A mostly helical protein surface that mixes greasy side chains with charged and polar ones poses a double problem: a binder must cover the greasy parts without leaving polar groups buried and unpaired. Here that surface belongs to the ABM domain of sll1783, an uncharacterized Synechocystis protein, and the binder is an antibody Fv. Every structure and outcome below reflects how a prediction model sees the interface, and none is a lab measurement.

Target: IVVAGNIKVKPDKKEEFIALSQTFIEPSRSEPGCISYSFYEDETEDNSFLFFEVWRNRAALDYHFQTPYFHEFVEKSPDLLAKPAEIKI

Starting binder: VH: EVQLVQSGAEVKKPGESLKISCKGSGYKFESSYMGWVRQMPGKGLEWMGIILVFFNYIRYSPSFQGQVTISADKSITTAYLQWSSLKASDTAMYYCARNAFGGSDYELHWGQGTLVTVSS VL: DIVMTQTPLSSPVTLGQPASISCRSSQSVEDFKGNTYLYWLQQRPGQPPRLLIYEGSNRYSGVPDRFSGSGAGTDFTLKISRVEAEDVGVYYCMQTLQFPYTFGGGTKVEIK

A model of the two together, with the target as the first chain:
């Protein structure tokens, strides 16, 4: 399963968003179901980011969405985003 | 204080459509799972499906896949359960249930239930 | 799917006496870090379910200390140390490690 999360942050919230995102990269990569988990900044568009994730199966993704650090992300990130996250699975 | 308030009881005939609702308050609606649970008369509980509102990520239990539609409207903090064509076997109590965080979350809250009766 | 099997189906109990309910899962409900995705719920007659125990053994806020959960892996127990009239109802275990989430068949506790 491939997950692509496109994120646009508010200009004054960029550093806060990066700091939040960095707290769950290593925990996510440590999940047995995680094949890869990458966080990128778009060099051509300010305040634009991509989460690119590969999961073994649907059960692995379902587990990830239940983790405390994922919930912290969904709880805090709406205040940091310029628009709703665009997620493709 | 978390509250889940469901729409009122329904009496329907086979073949009719129905959409029941669950309005959440007292928490950040989009940062939770909202699920639907069926309880047939005199029977136990069955998970029907869940929605993670943040992504509009929906999972149906296998026996309910294609039988119902789960959705949410963030603007009015409301989740929905919908049938396009009711059957007599859909007669049951339906609960919404909110889980703030996945498996490590101790805040599981329930709506009061919506009784759906389908008979000719 | 993870199958949850509860025993007994019915538990008639004399007031003030203990009750013990078993829940067994077809596979472990613990994750790779040892977190337990096991809940106990109480459904009083005519009411929605309510949470009693989370993570197998942790009592939810406001739940009397006569309720206790124990167990690990695939075997879990809910105990009521002294059954009171208000404890009449059906008790369910539930797992949320793996979707679909699944309930045990329920155990009816009643006063004899």

Numbering runs sequentially along each chain, without an antibody scheme. Binder residues are marked heavy-chain or light-chain; unmarked residues are the target's. Each design is built on and compared with the baseline, the best design so far.

Q: Heavy-chain S31 rests on V74 and E75, while heavy-chain Y33 lies against F65 and hydrogen-bonds to its backbone. With heavy-chain S31W and Y33S, is predicted binding better or worse?

A: Far worse; predicted binding drops sharply. The tryptophan keeps the old contacts, the new serine holds none steadily, and the binder shifts. The lost ring, the added bulk or both may be responsible.

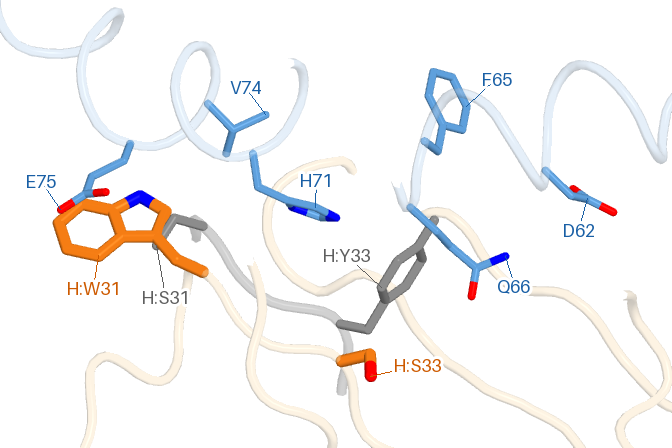
Heavy-chain S31W and Y33S near F65, V74 and E75, with old side chains gray, new ones orange and target residues blue. In every panel, a dashed line is a polar contact in that particular model; the discussion ignores those that don't recur across predictions.

Q: Heavy-chain G102 grazes Q66, to which the light-chain T96 backbone hydrogen-bonds. After heavy-chain G102H and light-chain T96Y, does modelled binding go down?

A: No, it stays about level in the model. The backbone bond survives, and the histidine meets P68 and H71 and hydrogen-bonds to E75. These extra contacts bring no evident gain.

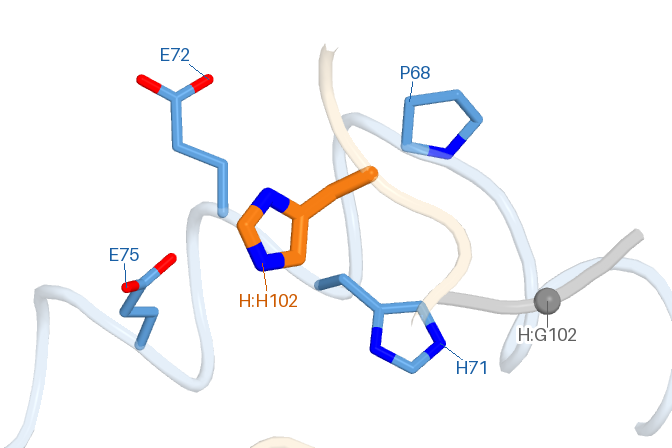
Heavy-chain G102H near P68, H71 and E75, with the old binder overlaid on the new pose.

Q: Heavy-chain R59 forms a salt bridge with D62 beside R58, heavy-chain F101 touches H71, and light-chain T96 bonds to Q66. Which way do heavy-chain R59Y and F101Y with light-chain T96G push predicted binding?

A: Downward, the prediction says. Heavy-chain Y59 and Y101 still touch R58 and H71 respectively, but the salt bridge and the Q66 bond disappear. Losing the charge pair is a plausible cause.

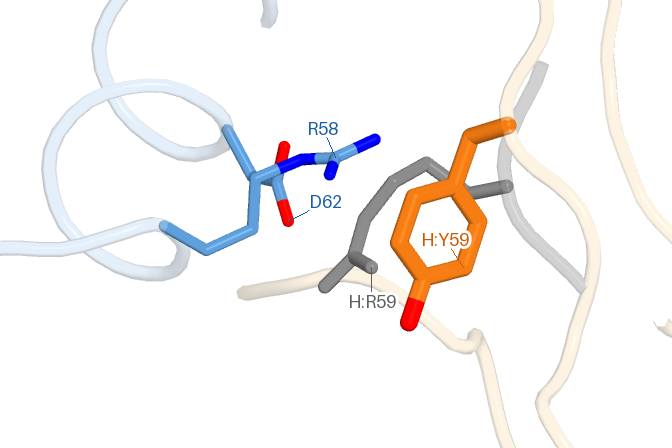
Heavy-chain R59Y beside R58 and D62.

Q: Heavy-chain F54 covers F73, V74 and P78; light-chain F32 covers E31, P32 and Y63. Do heavy-chain F54S and light-chain F32M make a poorer predicted binder?

A: Yes, it is modelled as poorer. The serine only brushes V74, and the methionine misses E31. Less nonpolar surface is probably buried, though either swap could carry the cost.

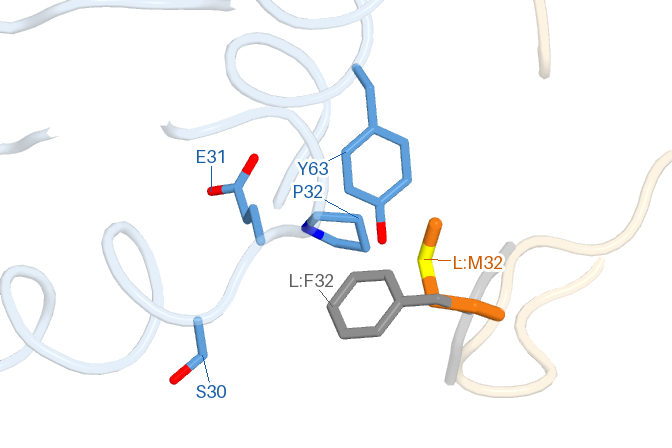
Light-chain F32M beside E31, P32 and Y63.

Q: Light-chain F32 sits against E31, P32 and Y63, while light-chain L97 skims Y63 and Q66. Does a design with light-chain F32G and L97A retain less predicted affinity?

A: Yes, it is predicted to retain less. The glycine makes no lasting contact, and the alanine just reaches Q66. Since the leucine touches so little, the missing ring seems the likelier cause.

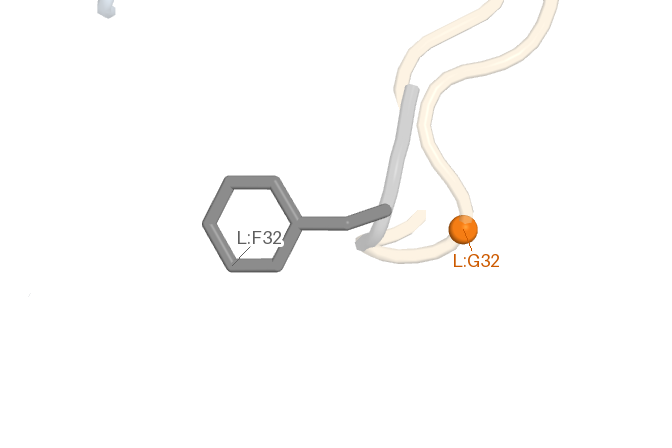
Light-chain F32G, with the old binder overlaid on the new pose and no target residue near enough to draw.

Q: Heavy-chain R59 pairs with D62, heavy-chain F101 meets H71, and light-chain F32 covers the patch around Y63. Do heavy-chain R59K and F101T with light-chain F32N make computed binding better or worse?

A: Much worse; computed binding falls steeply. The model cannot place the binder reliably, so there are no contacts to interpret. Lysine keeps the charge, but its different shape and two lost rings could all matter.

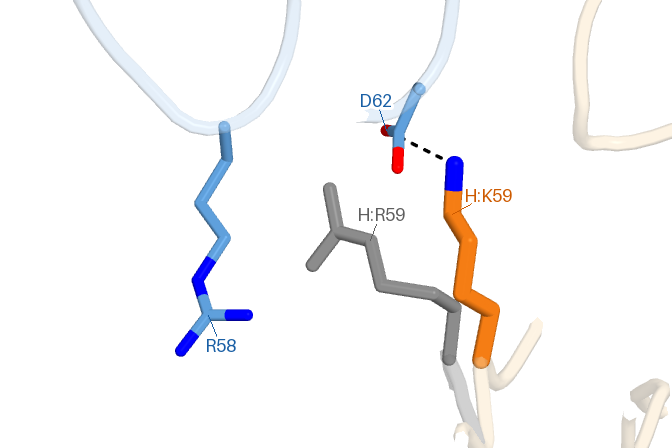
Heavy-chain R59K with R58 and D62.

Q: Heavy-chain F101 touches H71, light-chain F99 grazes D62, and light-chain Y101 leans on Q66. Where do heavy-chain F101Y and light-chain F99I and Y101I move predicted binding?

A: Nowhere much; the prediction stays put. Heavy-chain Y101 touches Q66 and bonds to H71 through its backbone. Light-chain I99 meets D62, while light-chain I101 loses Q66. Gains and losses may cancel.

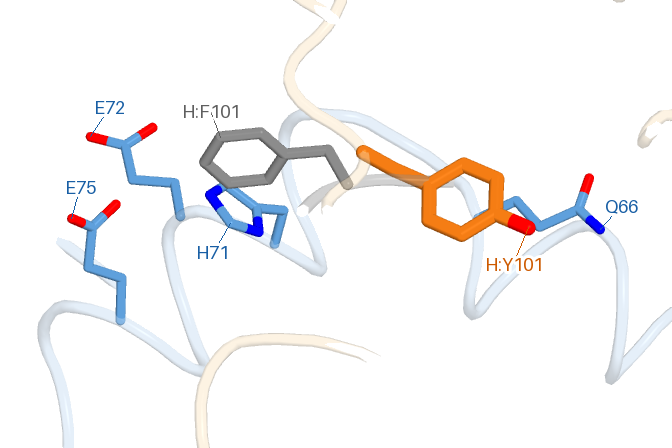
Heavy-chain F101Y near Q66 and H71.

Q: Light-chain T96 and Y101 both engage Q66. Is a design with light-chain T96Y and Y101L expected to be a poorer binder?

A: No, it is predicted to be about equivalent. The new tyrosine scarcely reaches Q66 and the leucine has no stable contact, suggesting that these links to Q66 are dispensable.

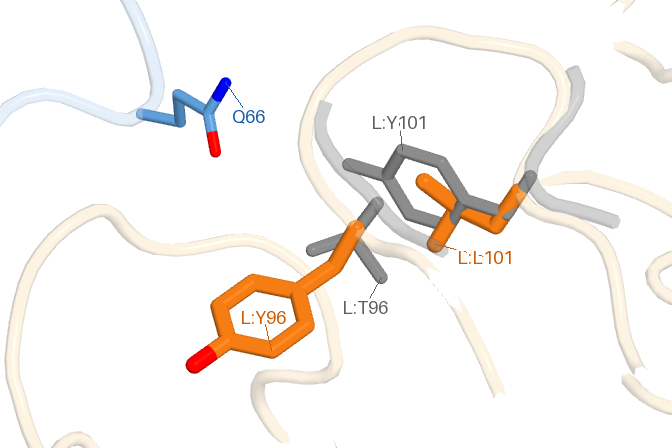
Light-chain T96Y and Y101L around Q66.

Q: Heavy-chain R59 pairs with D62, light-chain D31 hydrogen-bonds to Y63, and light-chain L97 skims Y63 and Q66. Do heavy-chain R59K and light-chain D31H and L97Y leave less predicted affinity?

A: Yes, far less is predicted, and no dependable pose emerges. Both designs with this lysine fare badly, hinting that arginine's broad charged tip suits D62, but neither tests it alone.

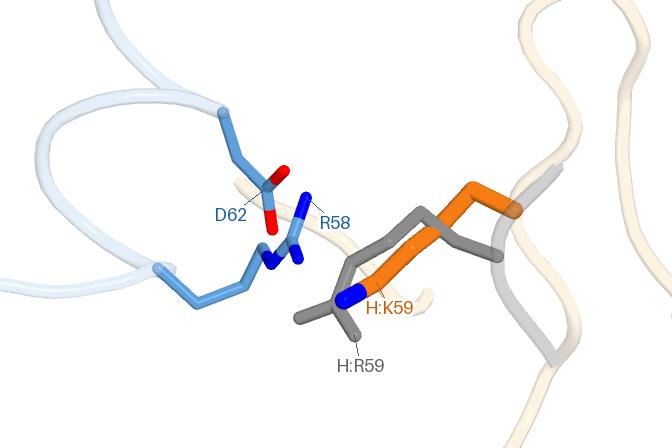
Heavy-chain R59K near R58 and D62.

Q: Heavy-chain A100 has no steady partner, and heavy-chain G103 brushes Q66. With heavy-chain A100G and G103S, is modelled binding better or worse?

A: Neither; it is modelled as about the same. The glycine stays out of contact and the serine grazes P68, so both probably lie at the interface's margin.

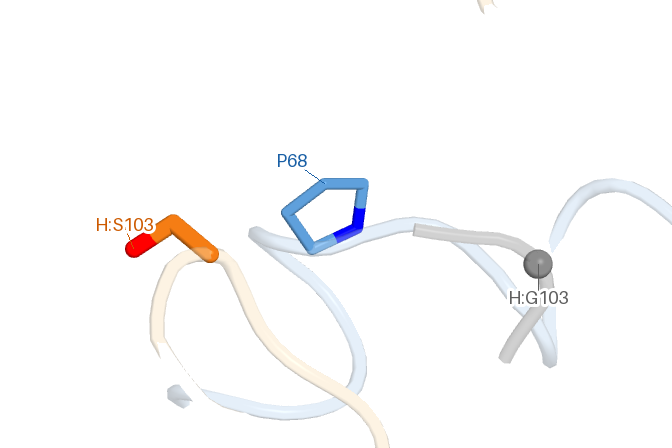
Heavy-chain G103S near P68, with the old binder overlaid on the new pose.

Q: Heavy-chain F101 rests on H71, and light-chain Y101 on Q66. Does predicted binding fall after heavy-chain F101Y and light-chain Y101S?

A: No, the prediction stays roughly level. The serine lets go of Q66, while the new tyrosine spans Q66, P68 and H71, perhaps compensating.

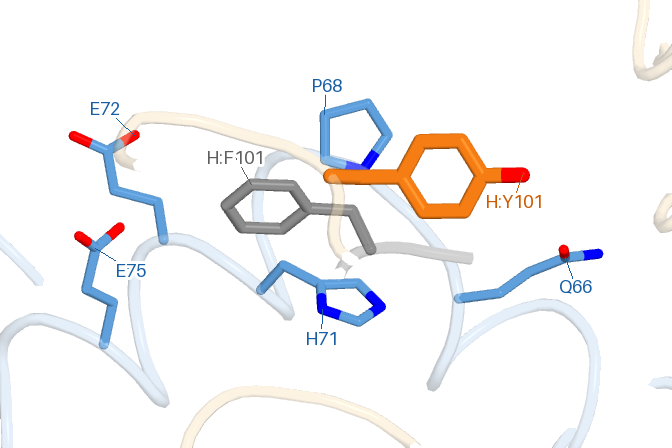
Heavy-chain F101Y with Q66, P68 and H71.

Q: Heavy-chain F101 contacts H71, light-chain D31 bonds to Y63, and light-chain Y101 contacts Q66. In which direction do heavy-chain F101L and light-chain D31W and Y101T push computed binding?

A: Computed binding goes down. The leucine reaches F70, H71 and V74, the tryptophan still bonds to Y63, and the threonine loses Q66. Unchanged light-chain F32 loses all its contacts, so the bulky tryptophan may be displacing a useful neighbor.

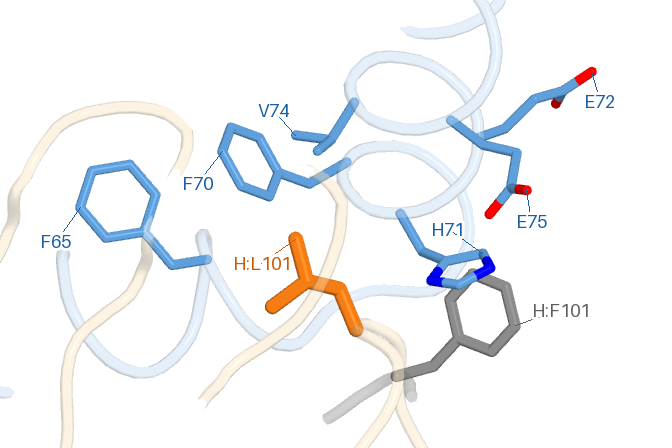
Heavy-chain F101L near F70, H71 and V74.

Q: Heavy-chain F101 lies against H71, and light-chain F32 against E31, P32 and Y63. Do heavy-chain F101Y and light-chain F32Y give a poorer predicted binder?

A: No, a better one is predicted, and both swaps enter the baseline. Heavy-chain Y101 adds T67 and P68, while light-chain Y32 keeps the same partners. Tyrosine preserves the ring and adds a hydroxyl, which may suit these partly polar surroundings, but neither swap can be credited alone.

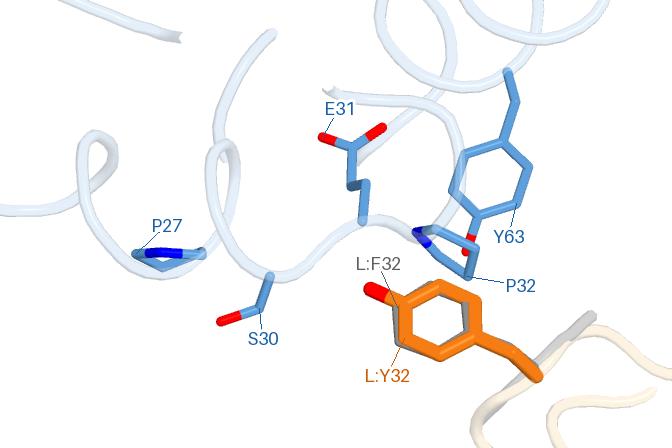
Light-chain F32Y beside E31, P32 and Y63.

Q: Heavy-chain F55 nestles among F65, F70 and I87; heavy-chain N56 and light-chain Y60 have no lasting contacts. Do heavy-chain F55P and N56D with light-chain Y60L leave less predicted affinity?

A: No, predicted affinity is about unchanged. Proline keeps F65 and I87, and the other two remain off the target. A smaller nonpolar residue seems tolerable here.

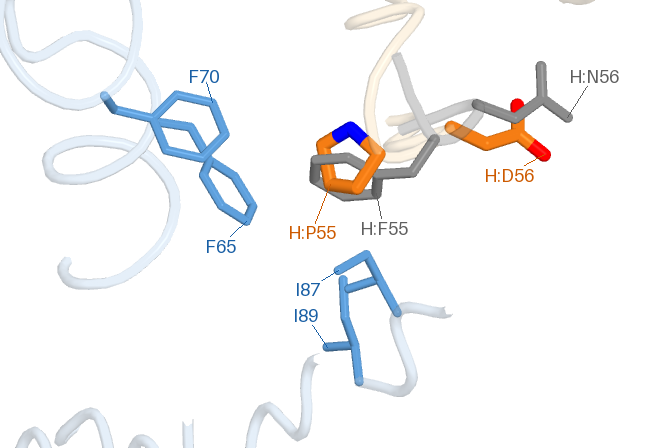
Heavy-chain F55P and N56D near F65, F70 and I87.

Q: Heavy-chain Y33 touches F65 and Q66 and bonds to the F65 backbone, the heavy-chain A100 backbone bonds to H71, and light-chain F99 touches D62 and Q66. Is modelled binding better or worse with heavy-chain Y33W and A100G plus light-chain F99M?

A: Better; modelled binding improves, and all three swaps join the baseline. Tryptophan keeps F65 and Q66, and methionine keeps D62, but both hydrogen bonds vanish. The larger ring may cover F65 more fully, though the contacts alone do not explain the gain.

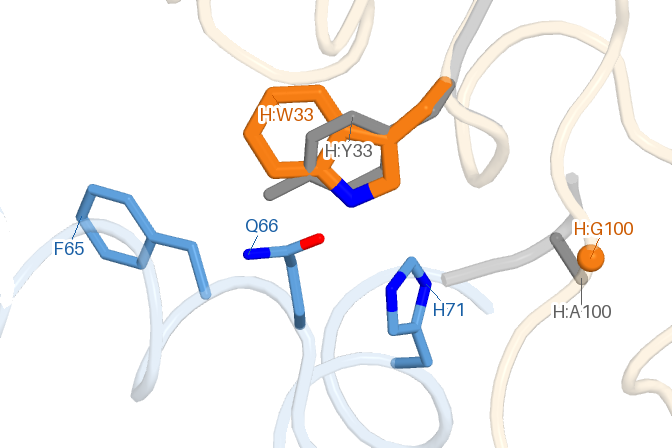
Heavy-chain Y33W and A100G with F65, Q66 and H71.

Q: Heavy-chain F54 now spans F73, V74, P78, A85 and I87, heavy-chain F55 meets F65, F70 and I87, and heavy-chain Y101 meets H71. After heavy-chain F54I, F55M and Y101H, does predicted binding decline?

A: No, it is predicted to hold about level. Isoleucine keeps only V74, methionine keeps the old partners, and histidine touches Q66 and hydrogen-bonds to H71. Greasiness may matter more than a ring at the first two positions.

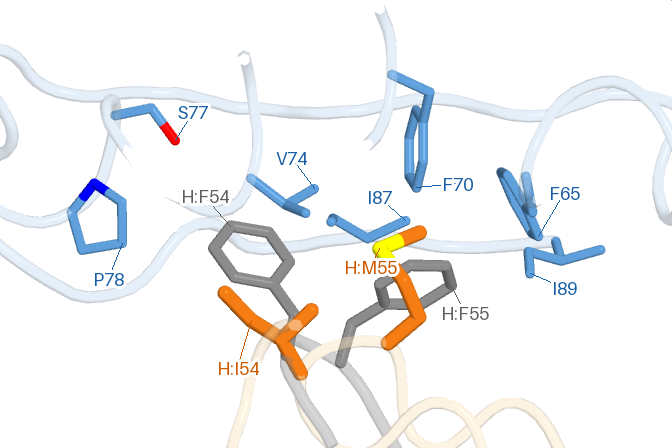
Heavy-chain F54I and F55M near F65, F70, V74 and I87.

Q: Light-chain D31 bonds to Y63, and light-chain Y32 covers E31, P32 and Y63. Which way do light-chain D31M and Y32K send expected binding?

A: Expected binding moves downward. Methionine touches P32 and Y63 without the hydrogen bond, and lysine finds no steady partner, not even acidic E31. The lost bond, the lost ring or both probably account for it.

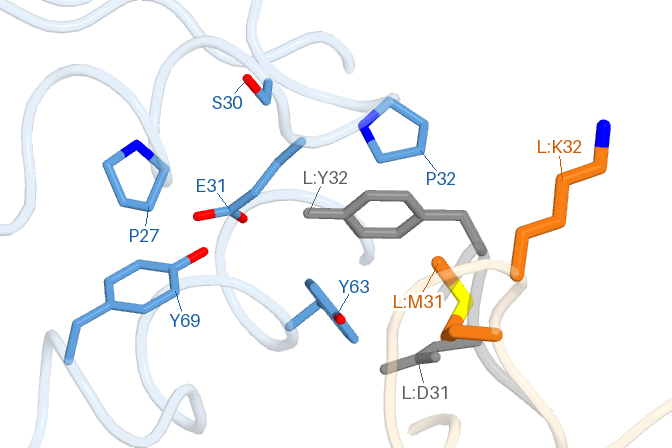
Light-chain D31M and Y32K near E31, P32 and Y63.

Q: Heavy-chain F54 covers the V74 patch, heavy-chain Y57 hydrogen-bonds to R58 and D62 while lying on F65 and I89, and light-chain D31 bonds to Y63. Do heavy-chain F54V and Y57R with light-chain D31F make a poorer predicted binder?

A: Yes, a far poorer one in the model, with no trustworthy pose to inspect. Arginine could be repelled by R58, phenylalanine's side chain cannot replace the bond to Y63, and valine offers less surface; these remain guesses.

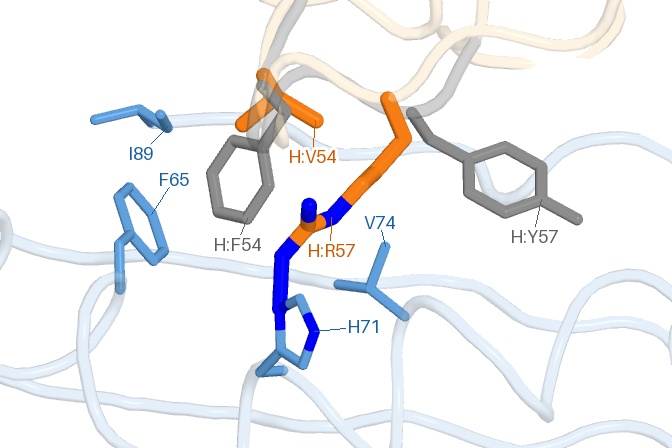
Heavy-chain Y57R and F54V near F65, V74 and I89, with the old binder overlaid on the new pose.

Q: Heavy-chain E30 grazes P78, and light-chain Q98 has no stable contact. Does a design with heavy-chain E30T and light-chain Q98L retain less computed affinity?

A: No, it is computed to hold slightly more, and both swaps are kept. The threonine makes no steady contact and the leucine only brushes A59, which leaves this small gain unexplained.

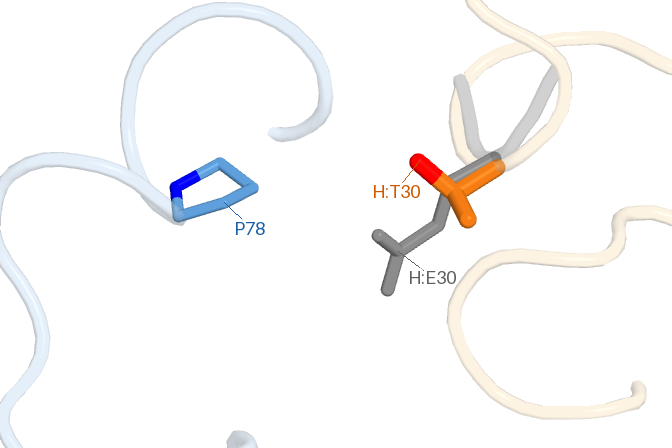
Heavy-chain E30T near P78.

The best design overall carries heavy-chain E30T, Y33W, A100G and F101Y with light-chain F32Y, Q98L and F99M. It is predicted to bind far better than the start, and its interface is modelled with confidence.

Final binder: VH: EVQLVQSGAEVKKPGESLKISCKGSGYKFTSSWMGWVRQMPGKGLEWMGIILVFFNYIRYSPSFQGQVTISADKSITTAYLQWSSLKASDTAMYYCARNGYGGSDYELHWGQGTLVTVSS VL: DIVMTQTPLSSPVTLGQPASISCRSSQSVEDYKGNTYLYWLQQRPGQPPRLLIYEGSNRYSGVPDRFSGSGAGTDFTLKISRVEAEDVGVYYCMQTLLMPYTFGGGTKVEIK

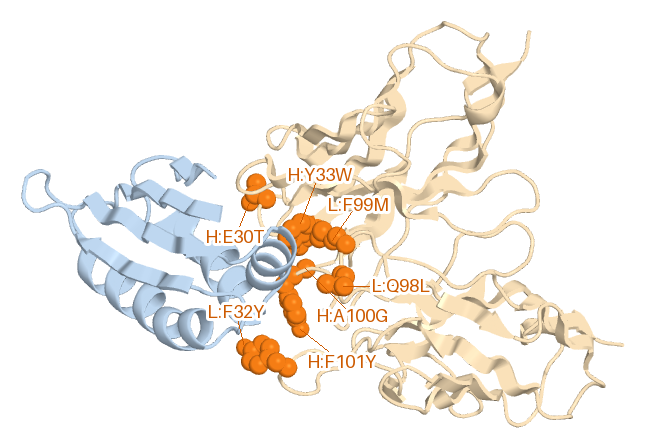
The final complex, with the target pale blue, the binder pale orange and side chains that differ from the start as orange spheres.

The predictions favor nonpolar cover over the target's F65, F70, V74 and I87. That means a large aromatic residue at heavy-chain 33 and hydrophobic residues, not necessarily aromatic, at heavy-chain 54 and 55. They also favor a ring at light-chain 32, tyrosine in the best design, against E31, P32 and Y63. Around these patches, the preferred polar partners are heavy-chain Y57 for R58 and D62, heavy-chain R59 for D62, and light-chain D31 for Y63. Heavy-chain 101 accepts phenylalanine, tyrosine or histidine against H71, while light-chain 96 and 101 appear forgiving.

Because the swaps always come in groups, each preference is an inference. The predictions weigh against serine at heavy-chain 33 or 54, removing or crowding the ring at light-chain 32, and replacing the polar partners of D62 and Y63, even when the charge is preserved.